Substitutions in a nanobody against a Fusarium PA14 domain-containing protein

The starting design is a nanobody that sets its three CDR loops and part of its framework against strands and neighbouring loops of its target, a PA14 domain-containing protein from Fusarium.

Target sequence, possibly a single domain: MSSAQGFITSTQPGRFTATFNIDDGVYVFSGNVNPPTQPFQSNFATLEYNSVESLGGFQQFNGIIGSGNEVSFTFSDGTAIKGPLDIPVNPASQVSGTGSWSLS

Starting binder: QVQLVETGGGLVQAGGSLRLSCATSGFTFKILQGGWYRQAPGKERELVASILSDGGTIYADSVKGRFTISRDNAKNTISLEMNSLKPDDTAVYYCNIWIKGRGLTQNWGQGTQVTVSS

Co-folded model of the target and the binder:
């Protein structure tokens, strides 16, 4: 299990992106969450992943936003995106969703 | 190496205004996401305002309507315009910016003091 540092952005309801640096590559996950949530961000996010090859294509995930002042998304392949929330989200929300990786 | 240069802090009377600026070095770097954090004595560092990678902005409730964050990509600068300042706004203000060059790095400024007298 490897890790990378990055950030999570959500200002459009039901959508987020998560951006991480691995070597000279910038990996972006673009996802949709249900139910939609208030805007949130994590400027100090961590990606946990098995290999860079797993950071591709379509993915499904479950998540929790707001619990412990954190956001956490867990992917079906064991990949995880986590980070502290820079602005609290109350009440905490359980979400699920889908999205895809891209290499910038 | 990317260097951040913060300017615009100082002493101001309540009700006054200041404009903070945070600039990156070089023309080959691109700001992706960034913002301003502040820390008052005895308190934890808190987000003030962010410009996010999707183009949106986020503000702490305590500054909404009074502060405006903006970005100038031609100058590689993020600015915070602070109006209607209150003594509770007194803090050291730090910029934090995710910057794309060859890869992606997160960078902090050294901090600039903002003091609002009553």
């Amino acid at each position: 299990m490897s890790s990378a540092q990055g950030f999570i952005t959500s200002t459009q309801p039901g959508r987020f992106t998560a951006t991480f640096n691995i070597d000279d590559g910038v990996y972006v996950f673009s996802g949709n969450v249900n139910p939609p949530t208030q805007p949130f961000q994590s400027n100090f996010a961590t990606l946990e992943y098995n290999s860079v090859e797993s950071l591709g294509g379509f993915q499904q995930f479950n998540g929790i936003i707001g619990s412990g002042n954190e956001v956490s998304f867990t992917f079906s392949d064991g990949t995880a995106i986590k980070g502290p929330l820079d602005i609290p989200v109350n009440p905490a929300s359980q979400v699920s969703g889908t999205g895809s990786w891209s290499l910038s | 190496q990317v260097q951040l240069v913060e300017t615009g802090g100082g002493l101001v009377q309540a009700g006054g205004s200041l404009r903070l600026s945070c600039a990156t070095s070089g023309f080959t770097f691109k700001i992706l996401q960034g913002g301003w954090y502040r820390q008052a004595p005895g308190k934890e560092r808190e987000l003030v305002a962010s410009i996010l990678s999707d183009g949106g902005t986020i503000y702490a409730d305590s500054v909404k309507g009074r502060f405006t964050i903006s970005r100038d990509n031609a100058k590689n600068t993020i600015s915070l315009e602070m109006n209607s300042l209150k003594p509770d706004d007194t803090a050291v203000y730090y910029c934090n910016i995710w910057i794309k060059g060859r890869g992606l790095t997160q960078n902090w400024g050294q901090g600039t003091q903002v003091t609002v007298s009553s």

Numbering is sequential along each chain and follows no antibody scheme. CDR1 lies over target Phe7, CDR2 meets target Thr9, Thr11 and Gln41, and CDR3 extends from target Val26 to Asn43 and Phe44, where the framework joins in. All structures and binding changes here are computational predictions, not observations. Each variant is made from the best design so far, the incumbent, and compared with it.

1. If L104Q went into the binder, would the complex be more or less stable? Less stable, by prediction. In CDR3, Leu104 rests against target Asn21 and Val26, and its backbone hydrogen-bonds to Asn21. Glutamine only grazes this patch and loses that bond, suggesting that the nonpolar side chain helps seat the loop.

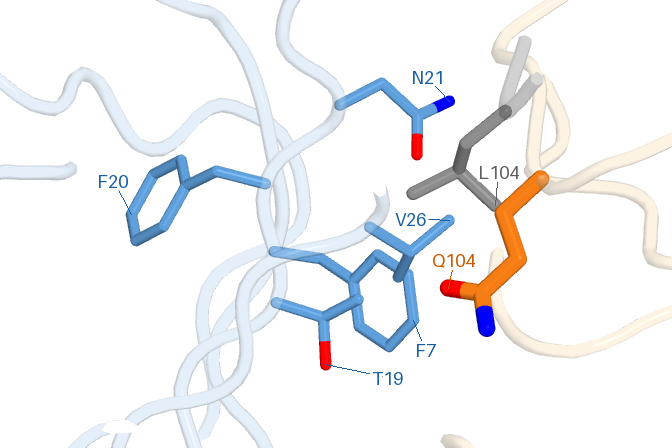
L104Q beside target Phe7, Thr19, Asn21 and Val26, with the old side chain gray, the new one orange and target residues blue. Each close-up shows one of several predicted models, with close polar atoms joined by dashes; the text follows the consensus of the predictions, so the two can differ.

2. How does D54Y alter recognition of the target? Predicted recognition worsens. Asp54 in CDR2 touches target Thr9 and hydrogen-bonds to the backbone and side chain of target Thr11. Tyrosine still touches both but bonds to target Thr17 instead, apparently a poor exchange.

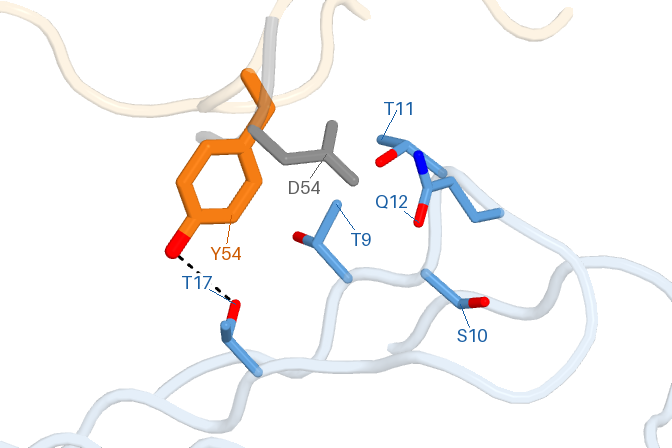
D54Y with target Thr9, Thr11 and Thr17.

3. Might the W98S variant be expected to bind more poorly? Yes, far poorer binding is expected. Trp98 in CDR3 covers target Gln5, Gly6 and Phe7 and hydrogen-bonds to target Asn43. The variant cannot be placed reliably, so its contacts are unknown, but serine is probably much too small to replace the indole.

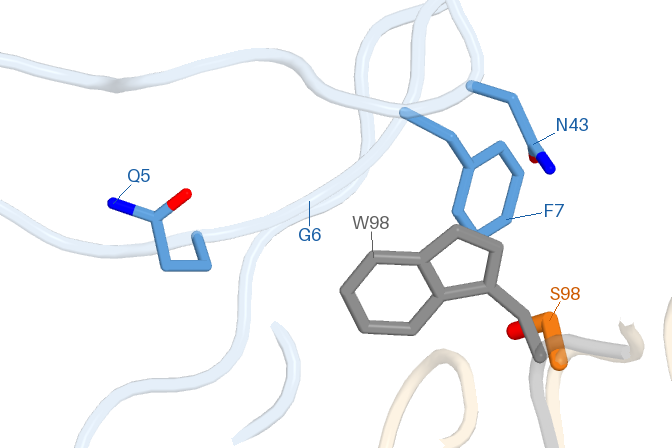
W98S laid onto the incumbent's pose, with target Gln5, Gly6, Phe7 and Asn43.

4. Does the S50H variant bind less well than the incumbent? Yes, much less well in the prediction. Ser50 in CDR2 hydrogen-bonds to target Gln41. With histidine, no dependable arrangement of the complex emerges; perhaps a ring cannot fit where the small hydroxyl does.

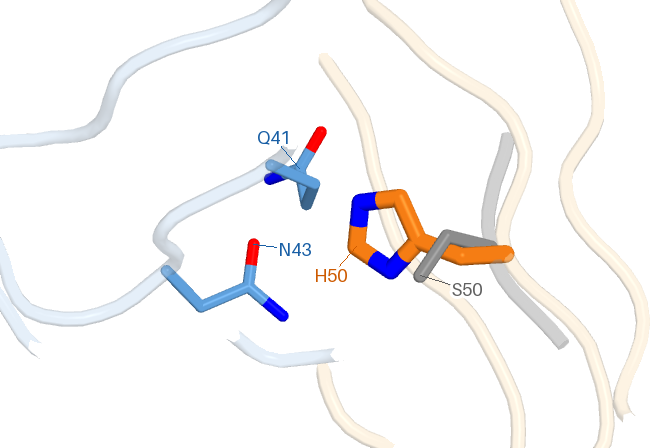
S50H with target Gln41 and Asn43.

5. Is complex formation favoured or disfavoured by D54N? Disfavoured, as modelled. Asparagine is nearly the same size as aspartate, yet it only brushes target Thr11 and loses the hydrogen bonds there. The carboxylate, a stronger acceptor than the amide, seems to matter more than shape.

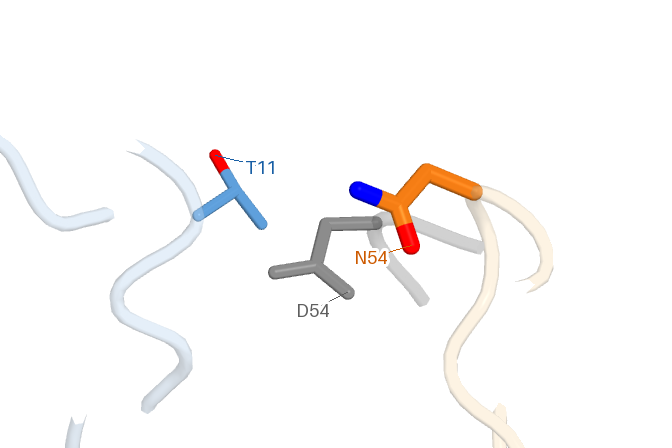
D54N near target Thr11, with the old binder laid onto the new pose.

6. Would L52I make the complex more or less stable? It is predicted to be less stable. Leu52 in CDR2 spans target Thr9, Thr11 and Gln41, whereas isoleucine keeps only Thr9. Binder Gln33 also loses its hydrogen bond to that threonine. Branching nearer the backbone may shorten the side chain's reach and disturb its neighbour.

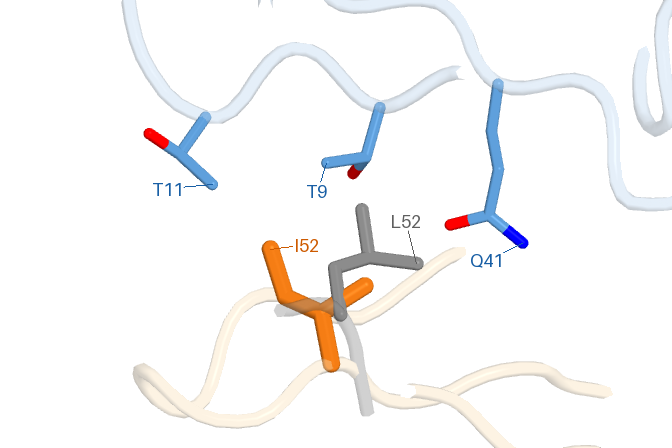
L52I with target Thr9, Thr11 and Gln41.

7. What does D54W do to recognition? Computed recognition worsens. Tryptophan leans on target Thr11 without hydrogen-bonding to it, and the bond from binder Gln33 to target Thr9 disappears. Tyrosine, asparagine and tryptophan all give up aspartate's bonds to Thr11, which is a likely common cause.

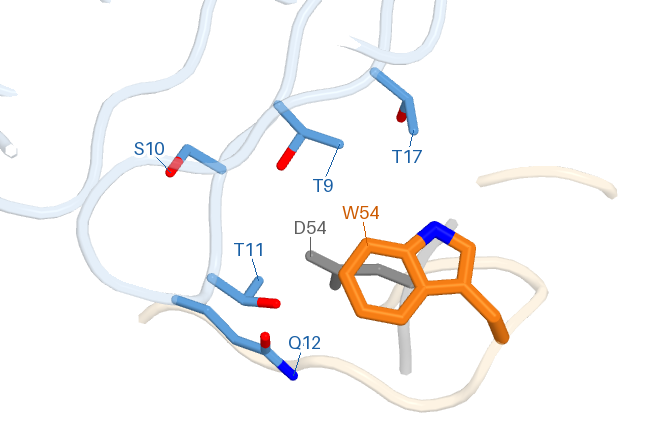
D54W with target Thr9, Thr11 and Thr17.

8. Might the K100R variant bind more poorly? No; it is expected to bind better, and it becomes the incumbent. Arginine keeps this CDR3 position's contact with target Val26 and adds hydrogen bonds to the backbone and side chain of target Ser104. The charge is unchanged, so the gain plausibly comes from the reach and extra donors of the guanidinium group.

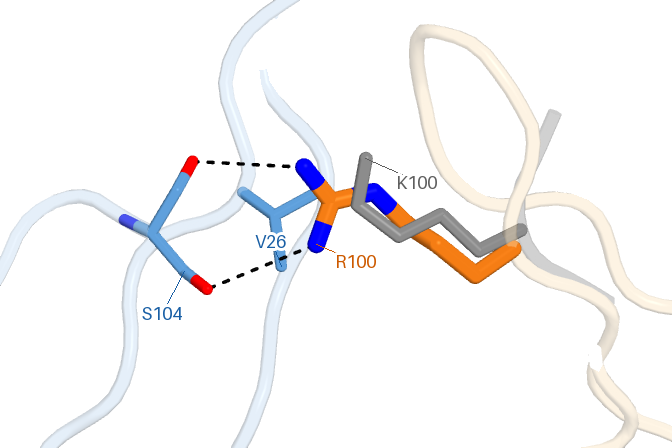
K100R with target Val26 and Ser104.

9. Does the Q106A variant bind less well than the incumbent? Yes, predicted binding is far weaker. Gln106 in CDR3 hydrogen-bonds to the backbone of target Asn43 and lies against target Phe44. Alanine makes no lasting contact, and binder Ser53 and Asp54 lose contacts too, so the glutamine may steady the wider interface.

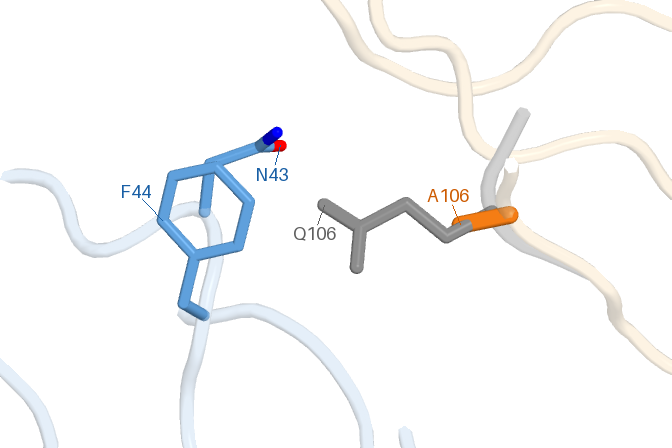
Q106A with target Asn43 and Phe44.

10. Is complex formation favoured or disfavoured by L52F? Disfavoured, the model predicts. Phenylalanine meets target Thr9, Thr11 and Gln41, just as leucine does. However, binder Ser53 loses its hold on target Phe7 and Thr9, and binder Asp54 its bond to the backbone of target Thr11. In these surroundings the ring seems to displace its neighbours without gaining a new partner.

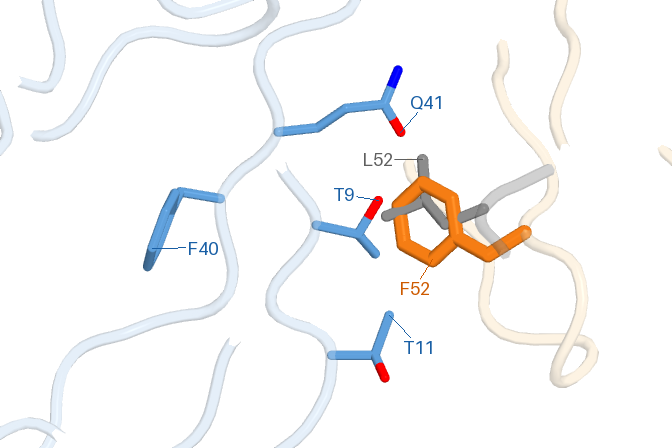
L52F with target Thr9, Thr11, Phe40 and Gln41.

11. If W98P went into the binder, would the complex be more or less stable? Far less stable, by prediction, and no trustworthy placement is found. Like serine, proline has no broad ring to cover target Gln5 to Phe7, which probably explains both results. It also cannot donate a hydrogen bond to target Asn43.

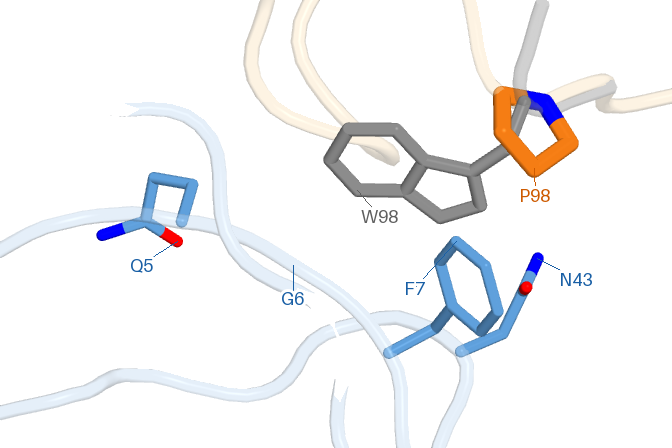
W98P laid onto the incumbent's pose, with target Gln5, Gly6, Phe7 and Asn43.

12. How does Q33L alter the way the binder recognises the target? Predicted recognition improves, making K100R+Q33L the incumbent. Gln33 in CDR1 touches target Phe7 and hydrogen-bonds to target Thr9. Leucine gives up the bond but nestles against target Phe7, Thr9 and Gln41, so nonpolar packing appears to be worth more here. Nearby, binder Leu52 withdraws from target Thr11 and Gln41, while binder Ile58 picks up Thr11.

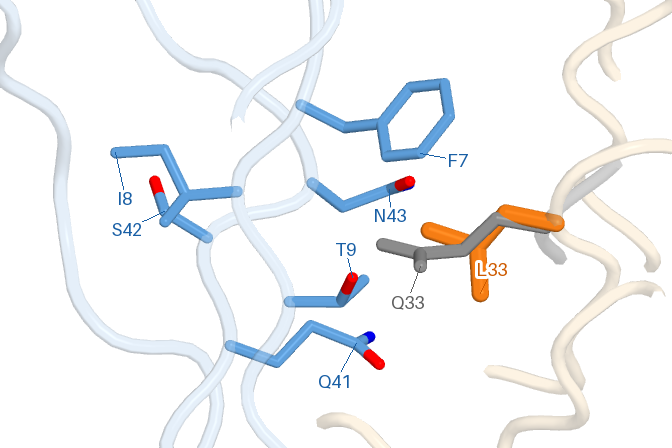
Q33L with target Phe7, Thr9, Gln41 and Asn43.

13. Might L52F, made in this incumbent, be expected to weaken binding? No; predicted binding is better, and the substitution is carried forward. Leu52 now touches only target Thr9, and phenylalanine adds target Phe7 and Thr17. This design differs from variant 10 only by Q33L, so the ring's value depends on binder position 33. Leucine there may let it settle toward the target's aromatic Phe7.

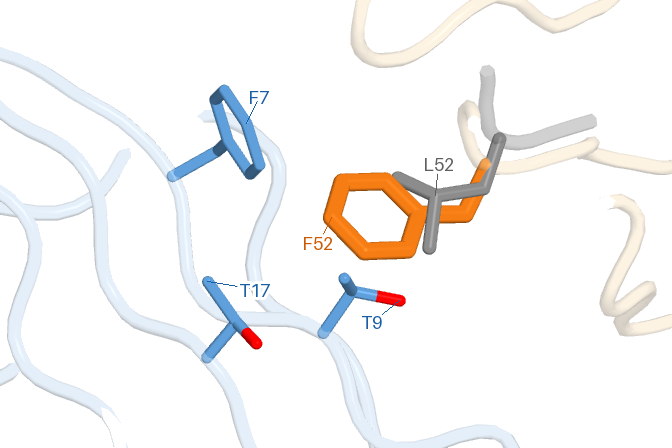
L52F with target Phe7, Thr9 and Thr17.

14. Does the G103N variant bind less well than the incumbent? No, about as well in the model, and the incumbent stays. Gly103 in CDR3 skims target Asn21 and Val26, and asparagine is just as loosely engaged with target Asn21, Asp23 and Asp24. The position appears peripheral.

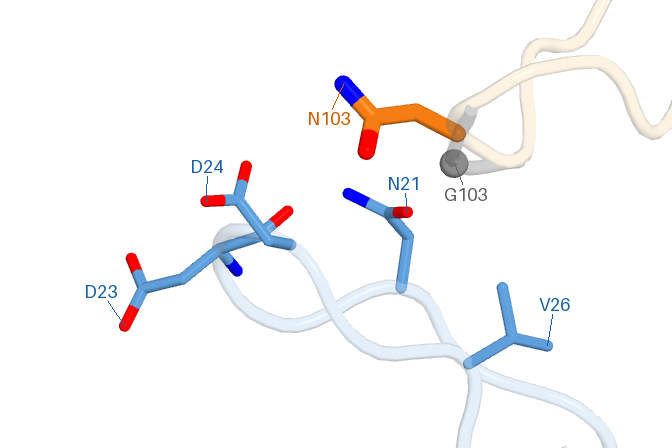
G103N with target Asn21, Asp23, Asp24 and Val26.

15. Does L33K favour or disfavour complex formation? It is predicted to disfavour it. Lysine keeps target Phe7, trades Gln41 for Thr9 and hydrogen-bonds to target Asn43. Binder Leu32 and Phe52, however, both come away from Phe7, and Phe52 also leaves target Thr17. A charge seems to disrupt this nonpolar cluster by more than the new bond repays.

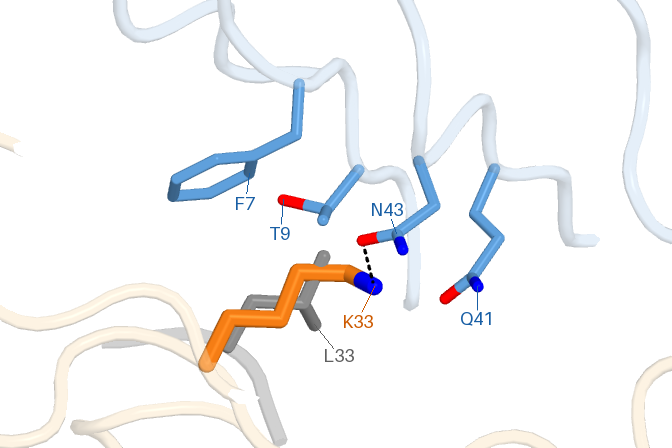
L33K with target Phe7, Thr9, Gln41 and Asn43.

16. Would the complex be more or less stable with Q106H? Much less stable, as computed. Histidine stays against target Phe44 but lacks the bond to the backbone of target Asn43, and binder Ser50 loses its bond to target Gln41. Taken with Q106A, this suggests that the position needs glutamine's hydrogen bond and that filling the space is not enough.

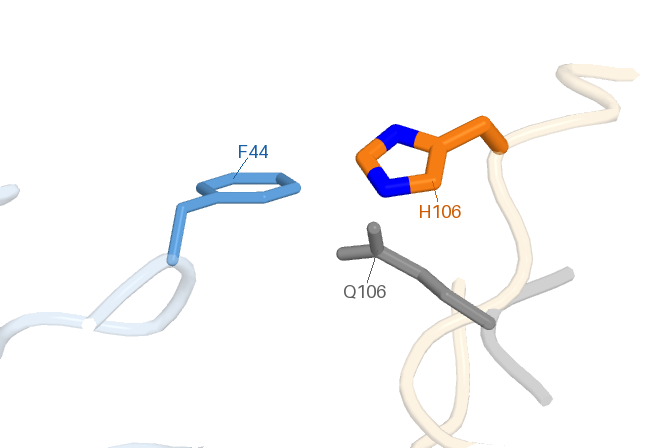
Q106H near target Phe44, with the old binder laid onto the new pose.

17. How does I58V alter recognition? Modelled recognition worsens. Ile58 in CDR2 bridges target Thr11, Pro39, Gln41 and Ile87, while valine retains only Ile87. Both side chains are nonpolar and branched, so isoleucine's extra carbon probably supplies the necessary reach.

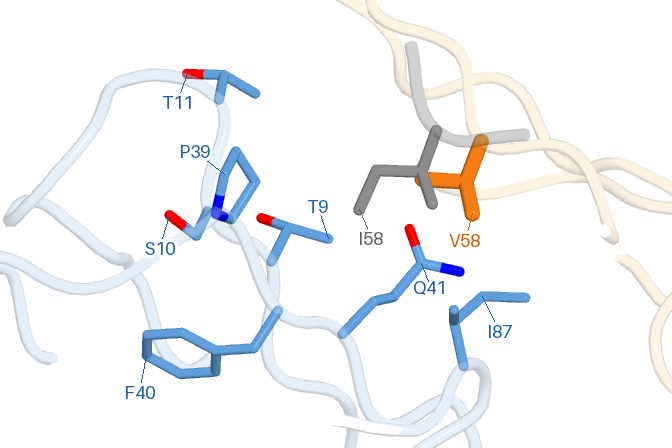
I58V with target Thr11, Pro39, Gln41 and Ile87.

The best design overall is variant 13, Q33L+L52F+K100R. It is predicted to bind far better than the starting design, and its interface is modelled with confidence.

Final binder: QVQLVETGGGLVQAGGSLRLSCATSGFTFKILLGGWYRQAPGKERELVASIFSDGGTIYADSVKGRFTISRDNAKNTISLEMNSLKPDDTAVYYCNIWIRGRGLTQNWGQGTQVTVSS

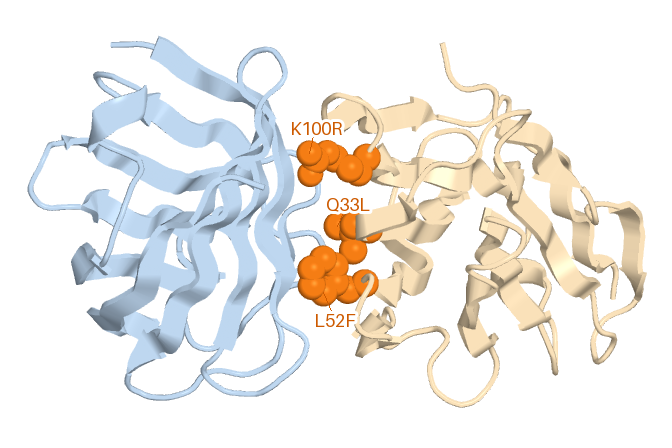
The whole final complex, with the target pale blue, the binder pale orange and the side chains changed by Q33L+L52F+K100R as orange spheres.

Against this target, the predictions favour a nonpolar cluster around target Phe7, built from binder Leu32, Leu33, Phe52 and Trp98. Position 98 appears to need its large aromatic ring, and phenylalanine at 52 helps alongside Leu33 but not Gln33. On the flanks, binder Ile58 and Leu104 supply aliphatic side chains long enough to reach the surface.

They also favour well-placed hydrogen bonds: from binder Gln106 and Trp98 to target Asn43, from a small Ser50 to target Gln41, and from Arg100 to target Ser104. Binder Tyr37 and Asn96 also bond to Asn43 but are untested. Aspartate is preferred at binder position 54 in the starting design, although it is not among the final design's contacts.

The changes the predictions argue against in the binder are shrinking Trp98 or Ile58, putting a ring at 50, losing the amide at 106, and introducing a charge at 33 or a polar side chain at 104.